Designing a minibinder against an Aha1-like domain

The target was an Activator of Hsp90 ATPase homologue 1/2-like C-terminal domain-containing protein from Alphaproteobacteria, possibly just one domain of it. The site lay across several beta strands and neighbouring loops, and the binder was a helical protein of 85 residues.

Target sequence: MSERIEQEEIINASAADIYAALTQADIFREMTGPPAEISADEGGEFSLFGGFITGRNIELVSGVRLVQAWRSKSWDEGVYSVVLFTFEEADGKTLVKLVHTGFPVDQKPHLEEGWHKNYWSNLSQKFG

Starting binder: MSLLERFREALARDRGMSKKEQLRYVVRVGRHLPPEEFERALEASGYSEEEKRELRREYKDFMGFAQAVKAVHPEYSKEEYPGFR

Computed backbone of the complex, before any changes:
């Protein structure tokens, strides 16, 4: 994989609270607005933003690391990317890091913008 | 019992599940089969063409997931990843 997205944001909340917002369907839906369904276990399916994003959880280490097989509805059937979140808490805030690989190369600008618009913006608004 | 034999048995069963539950069950049994074996057993089944299309879509989706898992954990090529259950 030759293309990679790396982003990070400091969020004013504990790692546990941010992790819960990304793994519990009711919290994710409340934060983002559209319907969300999440099975928070290894191999568990998720459907986010009203089904525009779907995937399965690969690895879940509560408050530490979340790895997902992640795709847009618009991608060809069976095309998955890998999303890695890590959480580093200090002084009541958390540095949340994202590494995203394996996506269709032409999608990179859209995905870069989408992470800010649909994830970081909502997390910052929720947690202040 | 071989994986192919288990898949053929799953395809043959009428278990009173909902259609969605039955299709998910069948895919879970057969999803580690090579594409040729999956397709041959599916074509020999009594499933409708619409059901077969759904099963092929689910099979392809799982293959994409499995590839993502292998990219993250290449060591799992010899061990069953818990999320494949």
């Amino acid at each position: 994989m030759s293309e990679r997205i790396e982003q990070e944001e400091i969020i004013n909340a504990s790692a546990a609270d941010i992790y819960a917002a990304l793994t519990q369907a009711d919290i994710f839906r409340e934060m983002t607005g559209p319907p969300a369904e999440i099975s928070a276990d290894e191999g568990g399916e998720f459907s986010l933003f009203g089904g525009f994003i779907t995937g399965r959880n690969i690895e879940l280490v509560s408050g530490v690391r979340l790895v997902q097989a992640w795709r847009s509805k618009s991608w060809d059937e069976g095309v998955y990317s890998v999303v890695l979140f890590t959480f580093e808490e200090a002084d009541g805030k958390t540095l949340v890091k994202l590494v995203h690989t394996g996506f269709p190369v032409d999608q990179k600008p859209h995905l870069e913008e989408g992470w800010h618009k649909n994830y970081w913006s909502n997390l910052s608004q929720k947690f202040g | 019992m071989s994986l192919l034999e288990r898949f053929r048995e799953a395809l043959a069963r009428d278990r009173g599940m909902s259609k969605k539950e039955q299709l998910r069950y069948v895919v879970r049994v057969g999803r580690h089969l090579p594409p040729e074996e999956f397709e041959r057993a599916l074509e020999a089944s009594g499933y409708s063409e619409e059901e077969k299309r759904e099963l092929r879509r689910e099979y392809k989706d799982f293959m994409g997931f499995a590839q993502a898992v292998k990219a993250v954990h290449p060591e799992y090529s010899k061990e069953e990843y818990p999320g494949f259950r």

On the target's strands, I58, V67, A69, Y80 and V82 offered a largely hydrophobic surface, with G43, E45 and R56 nearby and E42, E77 and G78 in the loops. The starting binder met this site mainly through helix 4, laying F65, V69 and V72 on the strands and hydrogen bonding D61 to target Y80.

All structures and all gains or losses in binding were computed, and none was checked by experiment. A script chose the edits, and each variant was built on and compared with the best design so far, called the reference.

1. E58R/P82E changed binder E58, on helix 4 with no lasting target contact, and P82, a loop residue that grazed target E42. The pair was predicted to strengthen binding and became the reference. Neither new side chain held a contact. Elsewhere, binder D14 gained a salt bridge to target R56, K19 met target D41 and L23 settled on target I58, while binder R31 no longer sat near the like-charged R56. Some packing by binder F65 and Y81 was lost. The benefit was probably indirect and could not be assigned to either edit.

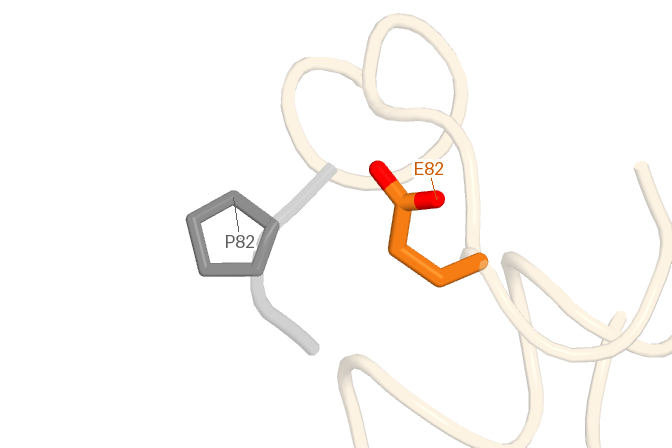
Binder edit P82E, with the old binder overlaid on the new pose and the old side chain gray and the new orange; target residues, blue in close-ups, are too distant to appear. Only one of the repeated predictions is pictured each time, with dashes for its possible hydrogen bonds; the text follows the consensus of the predictions, so the two can differ.

2. D61S shortened the helix 4 aspartate that both hydrogen bonded to and packed against target Y80. The modelled interaction got weaker. Serine kept the hydrogen bond but lost the packing, suggesting that the bond alone was insufficient. The contacts recently gained by binder D14, K19 and L23 also disappeared, and R31 returned to the vicinity of target R56.

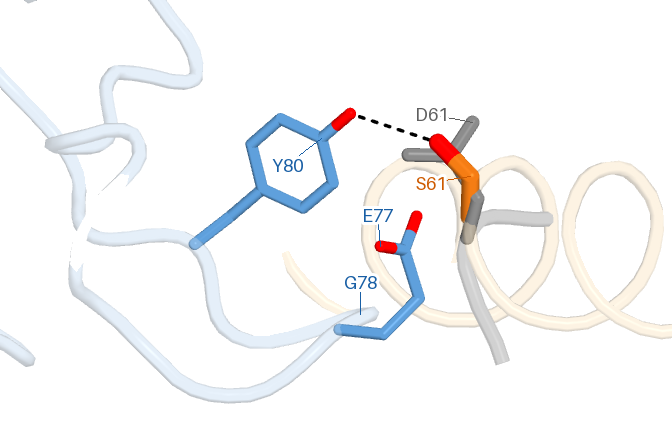
Binder edit D61S with target E77, G78 and Y80.

3. R15K/Q22Y replaced binder R15, on helix 1 and salt-bridged to target E45, and Q22, on helix 2 and brushing target E42, G43 and R56. Predicted binding was essentially unchanged, so the reference stayed. Lysine did not maintain the bridge, and binder D14 lost its own, but Y22 hydrogen bonded to target R56 and binder R13 to the backbone of target E42. Gains and losses may have cancelled.

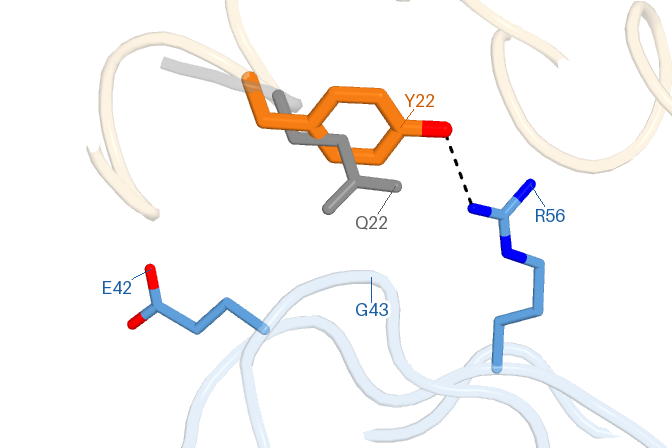
Binder edit Q22Y with target E42, G43 and R56.

4. D61L put a hydrophobic side chain of similar size in place of the aspartate bonded to target Y80. This was predicted to impair binding. Leucine packed against target Y80 and R71 but could not hydrogen bond, and the contacts of binder D14, K19 and L23 fell away. Taken with serine, this suggested that the position needed both the bond and the packing.

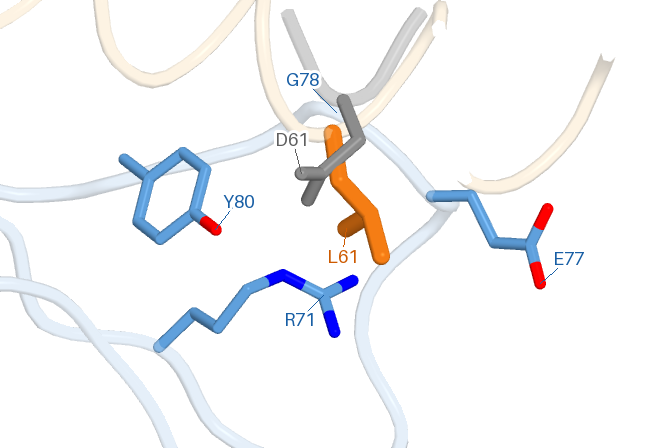
Binder edit D61L with target R71, E77, G78 and Y80.

5. R57Y exchanged a helix 4 arginine that lay against target E77. Binding was predicted to weaken. Tyrosine still packed on E77, but it lacked the positive charge that plausibly suited an acidic neighbour, even without a salt bridge. Binder F84 gained contact with target E42 and G43, while D14, K19 and L23 again lost their holds.

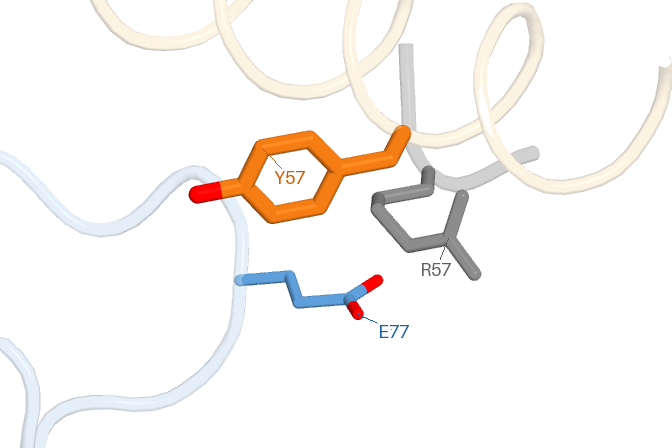
Binder edit R57Y with target E77.

6. L23M altered the helix 2 leucine resting on target I58. The modelled interaction got much weaker. Methionine found no stable contact, the binder shifted, and binder D14 and K19 lost their partners. Both side chains were hydrophobic, so leucine's branched, less flexible shape probably mattered.

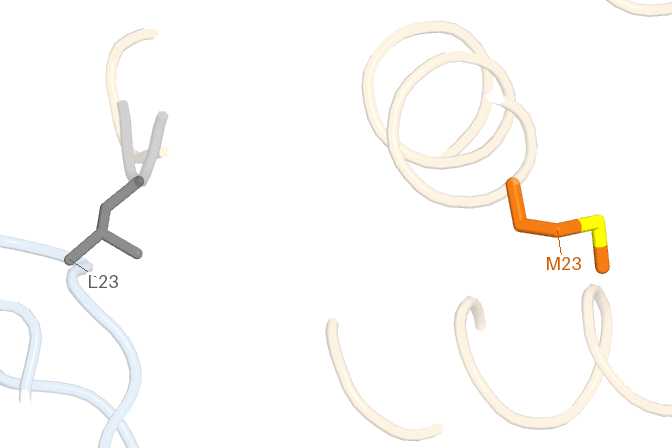
Binder edit L23M, with the old binder overlaid on the new pose and no target residue near enough to be drawn.

7. G64M/F65Y enlarged adjacent helix 4 residues: G64, which lightly touched target G78 and Y80, and F65, which packed against target R56 and A69. The edits were predicted to impair binding severely. No reliable pose emerged, so there were no new contacts to read. Methionine may have crowded a close approach, or the tyrosine hydroxyl may have been buried without a partner.

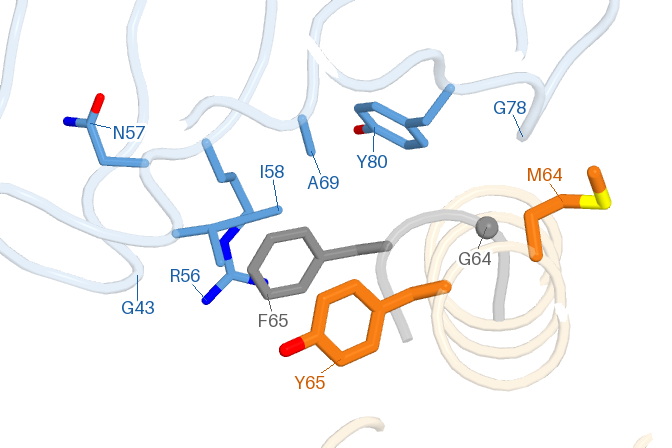
Binder edits G64M/F65Y, overlaid on the reference pose, with target G43, R56, N57, I58, A69, G78 and Y80.

8. K20R/Q22A changed helix 2 at K20, which had no regular partner, and Q22, which skimmed target E42, G43 and R56. The modelled interaction weakened. R20 only just reached E42, and A22 held no contact. Losing a long polar side chain near target R56 could have been costly, since tyrosine there had been tolerated, but the edits were not separated.

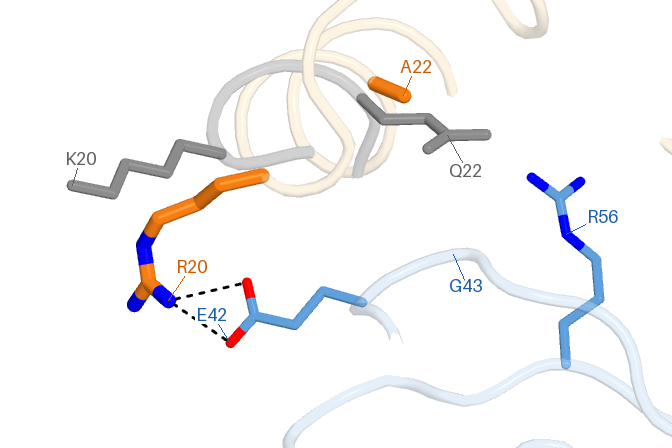
Binder edits K20R/Q22A with target E42, G43 and R56.

9. L23E/D61N replaced the binder's leucine on target I58 and its aspartate on target Y80. Together they were predicted to weaken binding greatly. E23 made no lasting contact, and N61 left Y80 to hydrogen bond with target E77 and the backbone of G78. A charge was a poor match for hydrophobic I58, and asparagine's amide, unlike a carboxylate, could donate a hydrogen bond to the acidic loop. Either change might have done the damage.

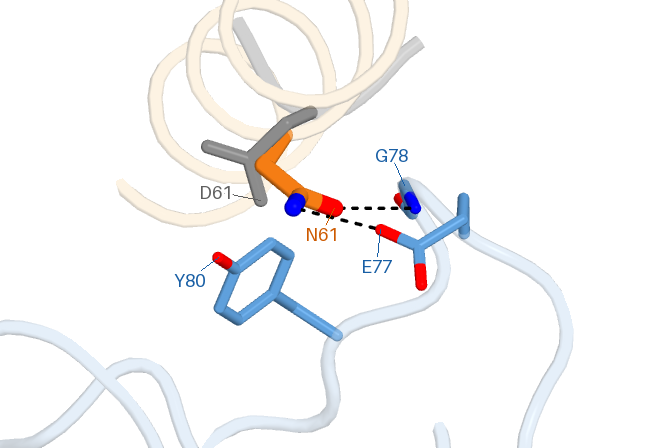
Binder edit D61N with target E77, G78 and Y80.

10. R15E/D61Q reversed the charge of the binder arginine paired with target E45 and neutralised the aspartate on target Y80. The modelled interaction became far weaker. E15 had no stable contact and may have been repelled by E45. Like asparagine, Q61 abandoned Y80 for target E77, although its share of the loss was unknown.

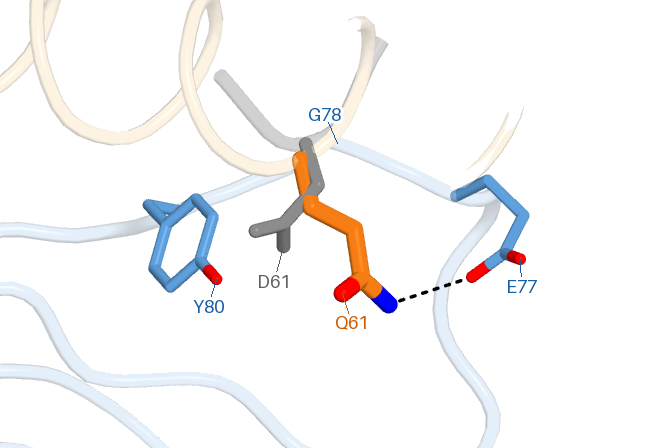
Binder edit D61Q with target E77, G78 and Y80.

11. R15K/G64L changed the binder arginine bridged to target E45 and the glycine beside target G78 and Y80. A large loss of binding was predicted, and the binder could not be placed with confidence. R15K had already appeared in a neutral variant, so suspicion fell on leucine crowding position 64, though that edit was never tested alone.

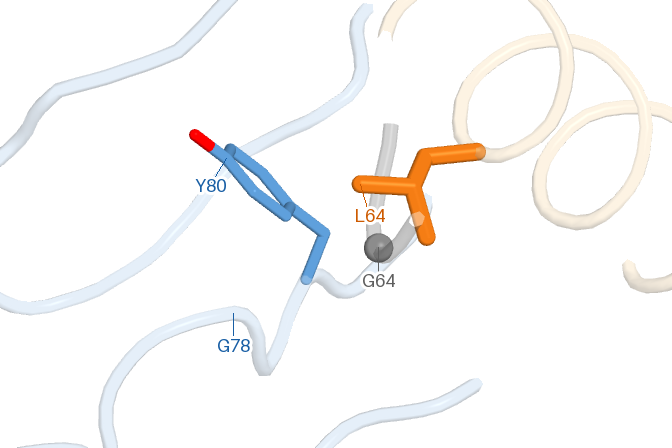
Binder edit G64L with target G78 and Y80.

12. K19Y/A68M replaced K19 on helix 2, which packed and formed a salt bridge with target D41, and A68 on helix 4, which lightly touched target I58, A69, Y80 and V82. This variant was predicted to impair binding. M68 packed against target A69, Y80, S81 and V82, but Y19 held no contact, and binder D14 and L23 lost theirs. The extra packing apparently failed to offset these losses, and the bulk of methionine may itself have contributed to them.

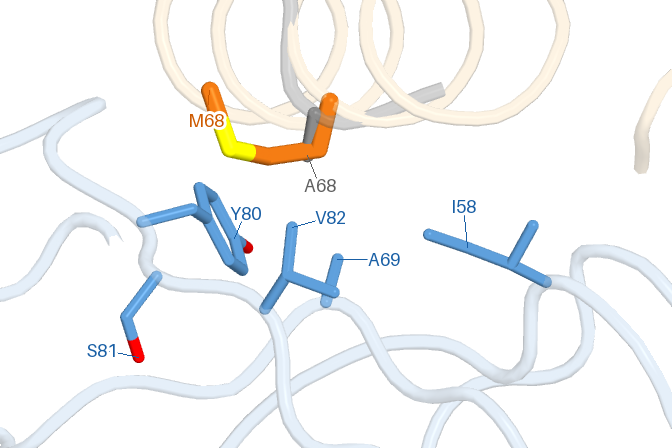
Binder edit A68M with target I58, A69, Y80, S81 and V82.

13. A68E changed only that small binder residue facing target I58, A69, Y80 and V82. The modelled interaction weakened sharply, leaving no trustworthy pose. Glutamate would probably have had to shed its water and bury a charge against a hydrophobic surface, in space that alanine had fitted.

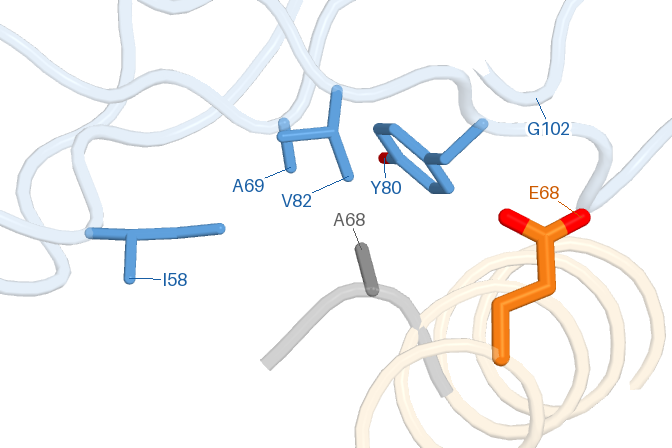
Binder edit A68E, overlaid on the reference pose, with target I58, A69, Y80, V82 and G102.

14. D14Y swapped the helix 1 aspartate that formed a salt bridge with target R56. It was predicted to improve binding and became the new reference. Y14 hydrogen bonded to R56, and so did binder Q22. Binder K20 gained a salt bridge to target E42, while K19 moved from target D41 to G43. Tyrosine's longer reach may have preserved the link to R56 while letting helix 2 sit better.

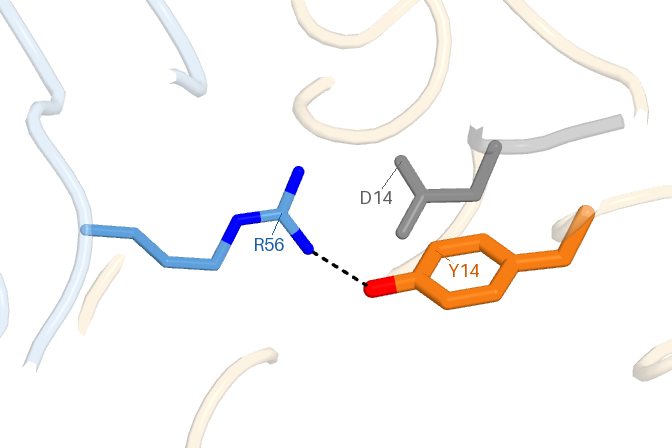
Binder edit D14Y with target R56.

15. A12R/Y14D changed binder A12, on helix 1 without a persistent contact, and returned the tyrosine bonded to target R56 to aspartate. Binding was predicted to weaken. R12 found no partner. D14 recovered its salt bridge, but the new contacts of binder K19, K20 and Q22 vanished. That fitted the idea that tyrosine supported the surrounding network, although an effect of A12R could not be excluded.

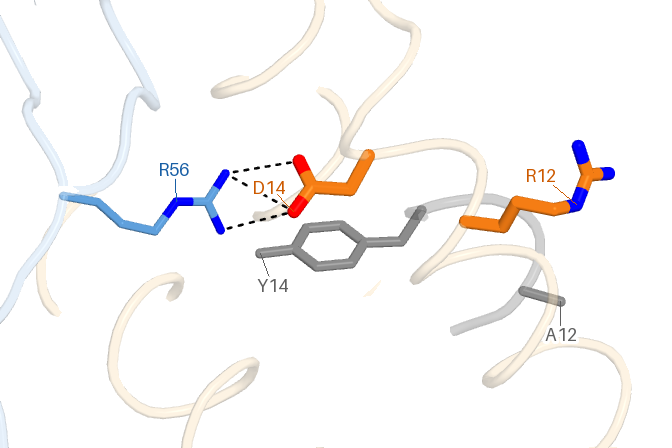
Binder edits A12R/Y14D with target R56.

16. D61E/A71E lengthened the binder aspartate on target Y80 and replaced A71, a helix 4 residue just touching target V82. The modelled interaction stayed about the same, and the reference was retained. E61 kept both the hydrogen bond and the packing with Y80, while E71 packed against V82. A carboxylate of either length therefore seemed acceptable at position 61.

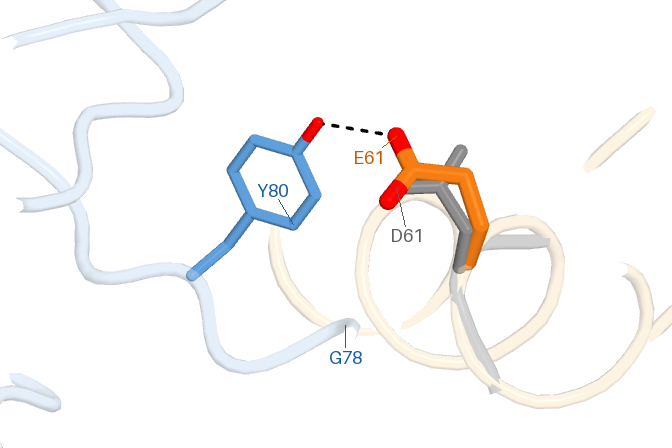
Binder edit D61E with target G78 and Y80.

The best design was variant 14, carrying D14Y/E58R/P82E. It had a confidently modelled interface and was predicted to bind far more strongly than the start.

Final binder: MSLLERFREALARYRGMSKKEQLRYVVRVGRHLPPEEFERALEASGYSEEEKRELRRRYKDFMGFAQAVKAVHPEYSKEEYEGFR

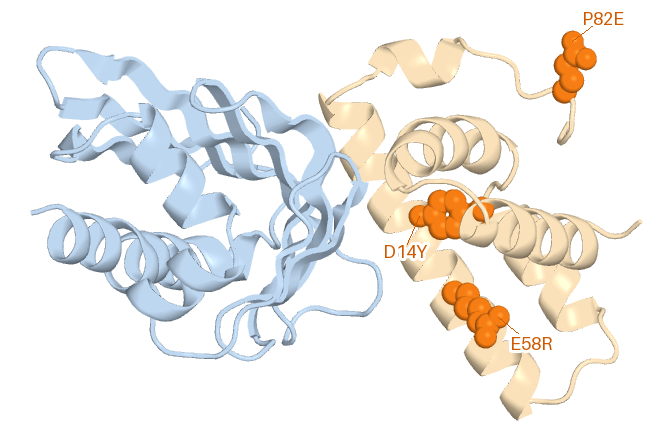
The final complex, with the target pale blue, the binder pale orange and the side chains that differ from the start as orange spheres.

The predictions favored a closely fitted hydrophobic centre. Binder F65, V69 and V72 covered target I58, V67, A69, Y80 and V82, although none was edited alone, and leucine was preferred at position 23 beside target I58. Binder G64 and A68 seemed best left small.

Around that centre, the predictions favored a carboxylate at binder position 61 engaging target Y80, arginine at 57 beside target E77, and tyrosine at 14 bonding to target R56, accompanied by Q22 on R56 and K20 on target E42. They argued against charge at binder positions 23 and 68, methionine at 23, bulk at 64, and any side chain at 61 that gave up either the hydrogen bond or the packing with target Y80.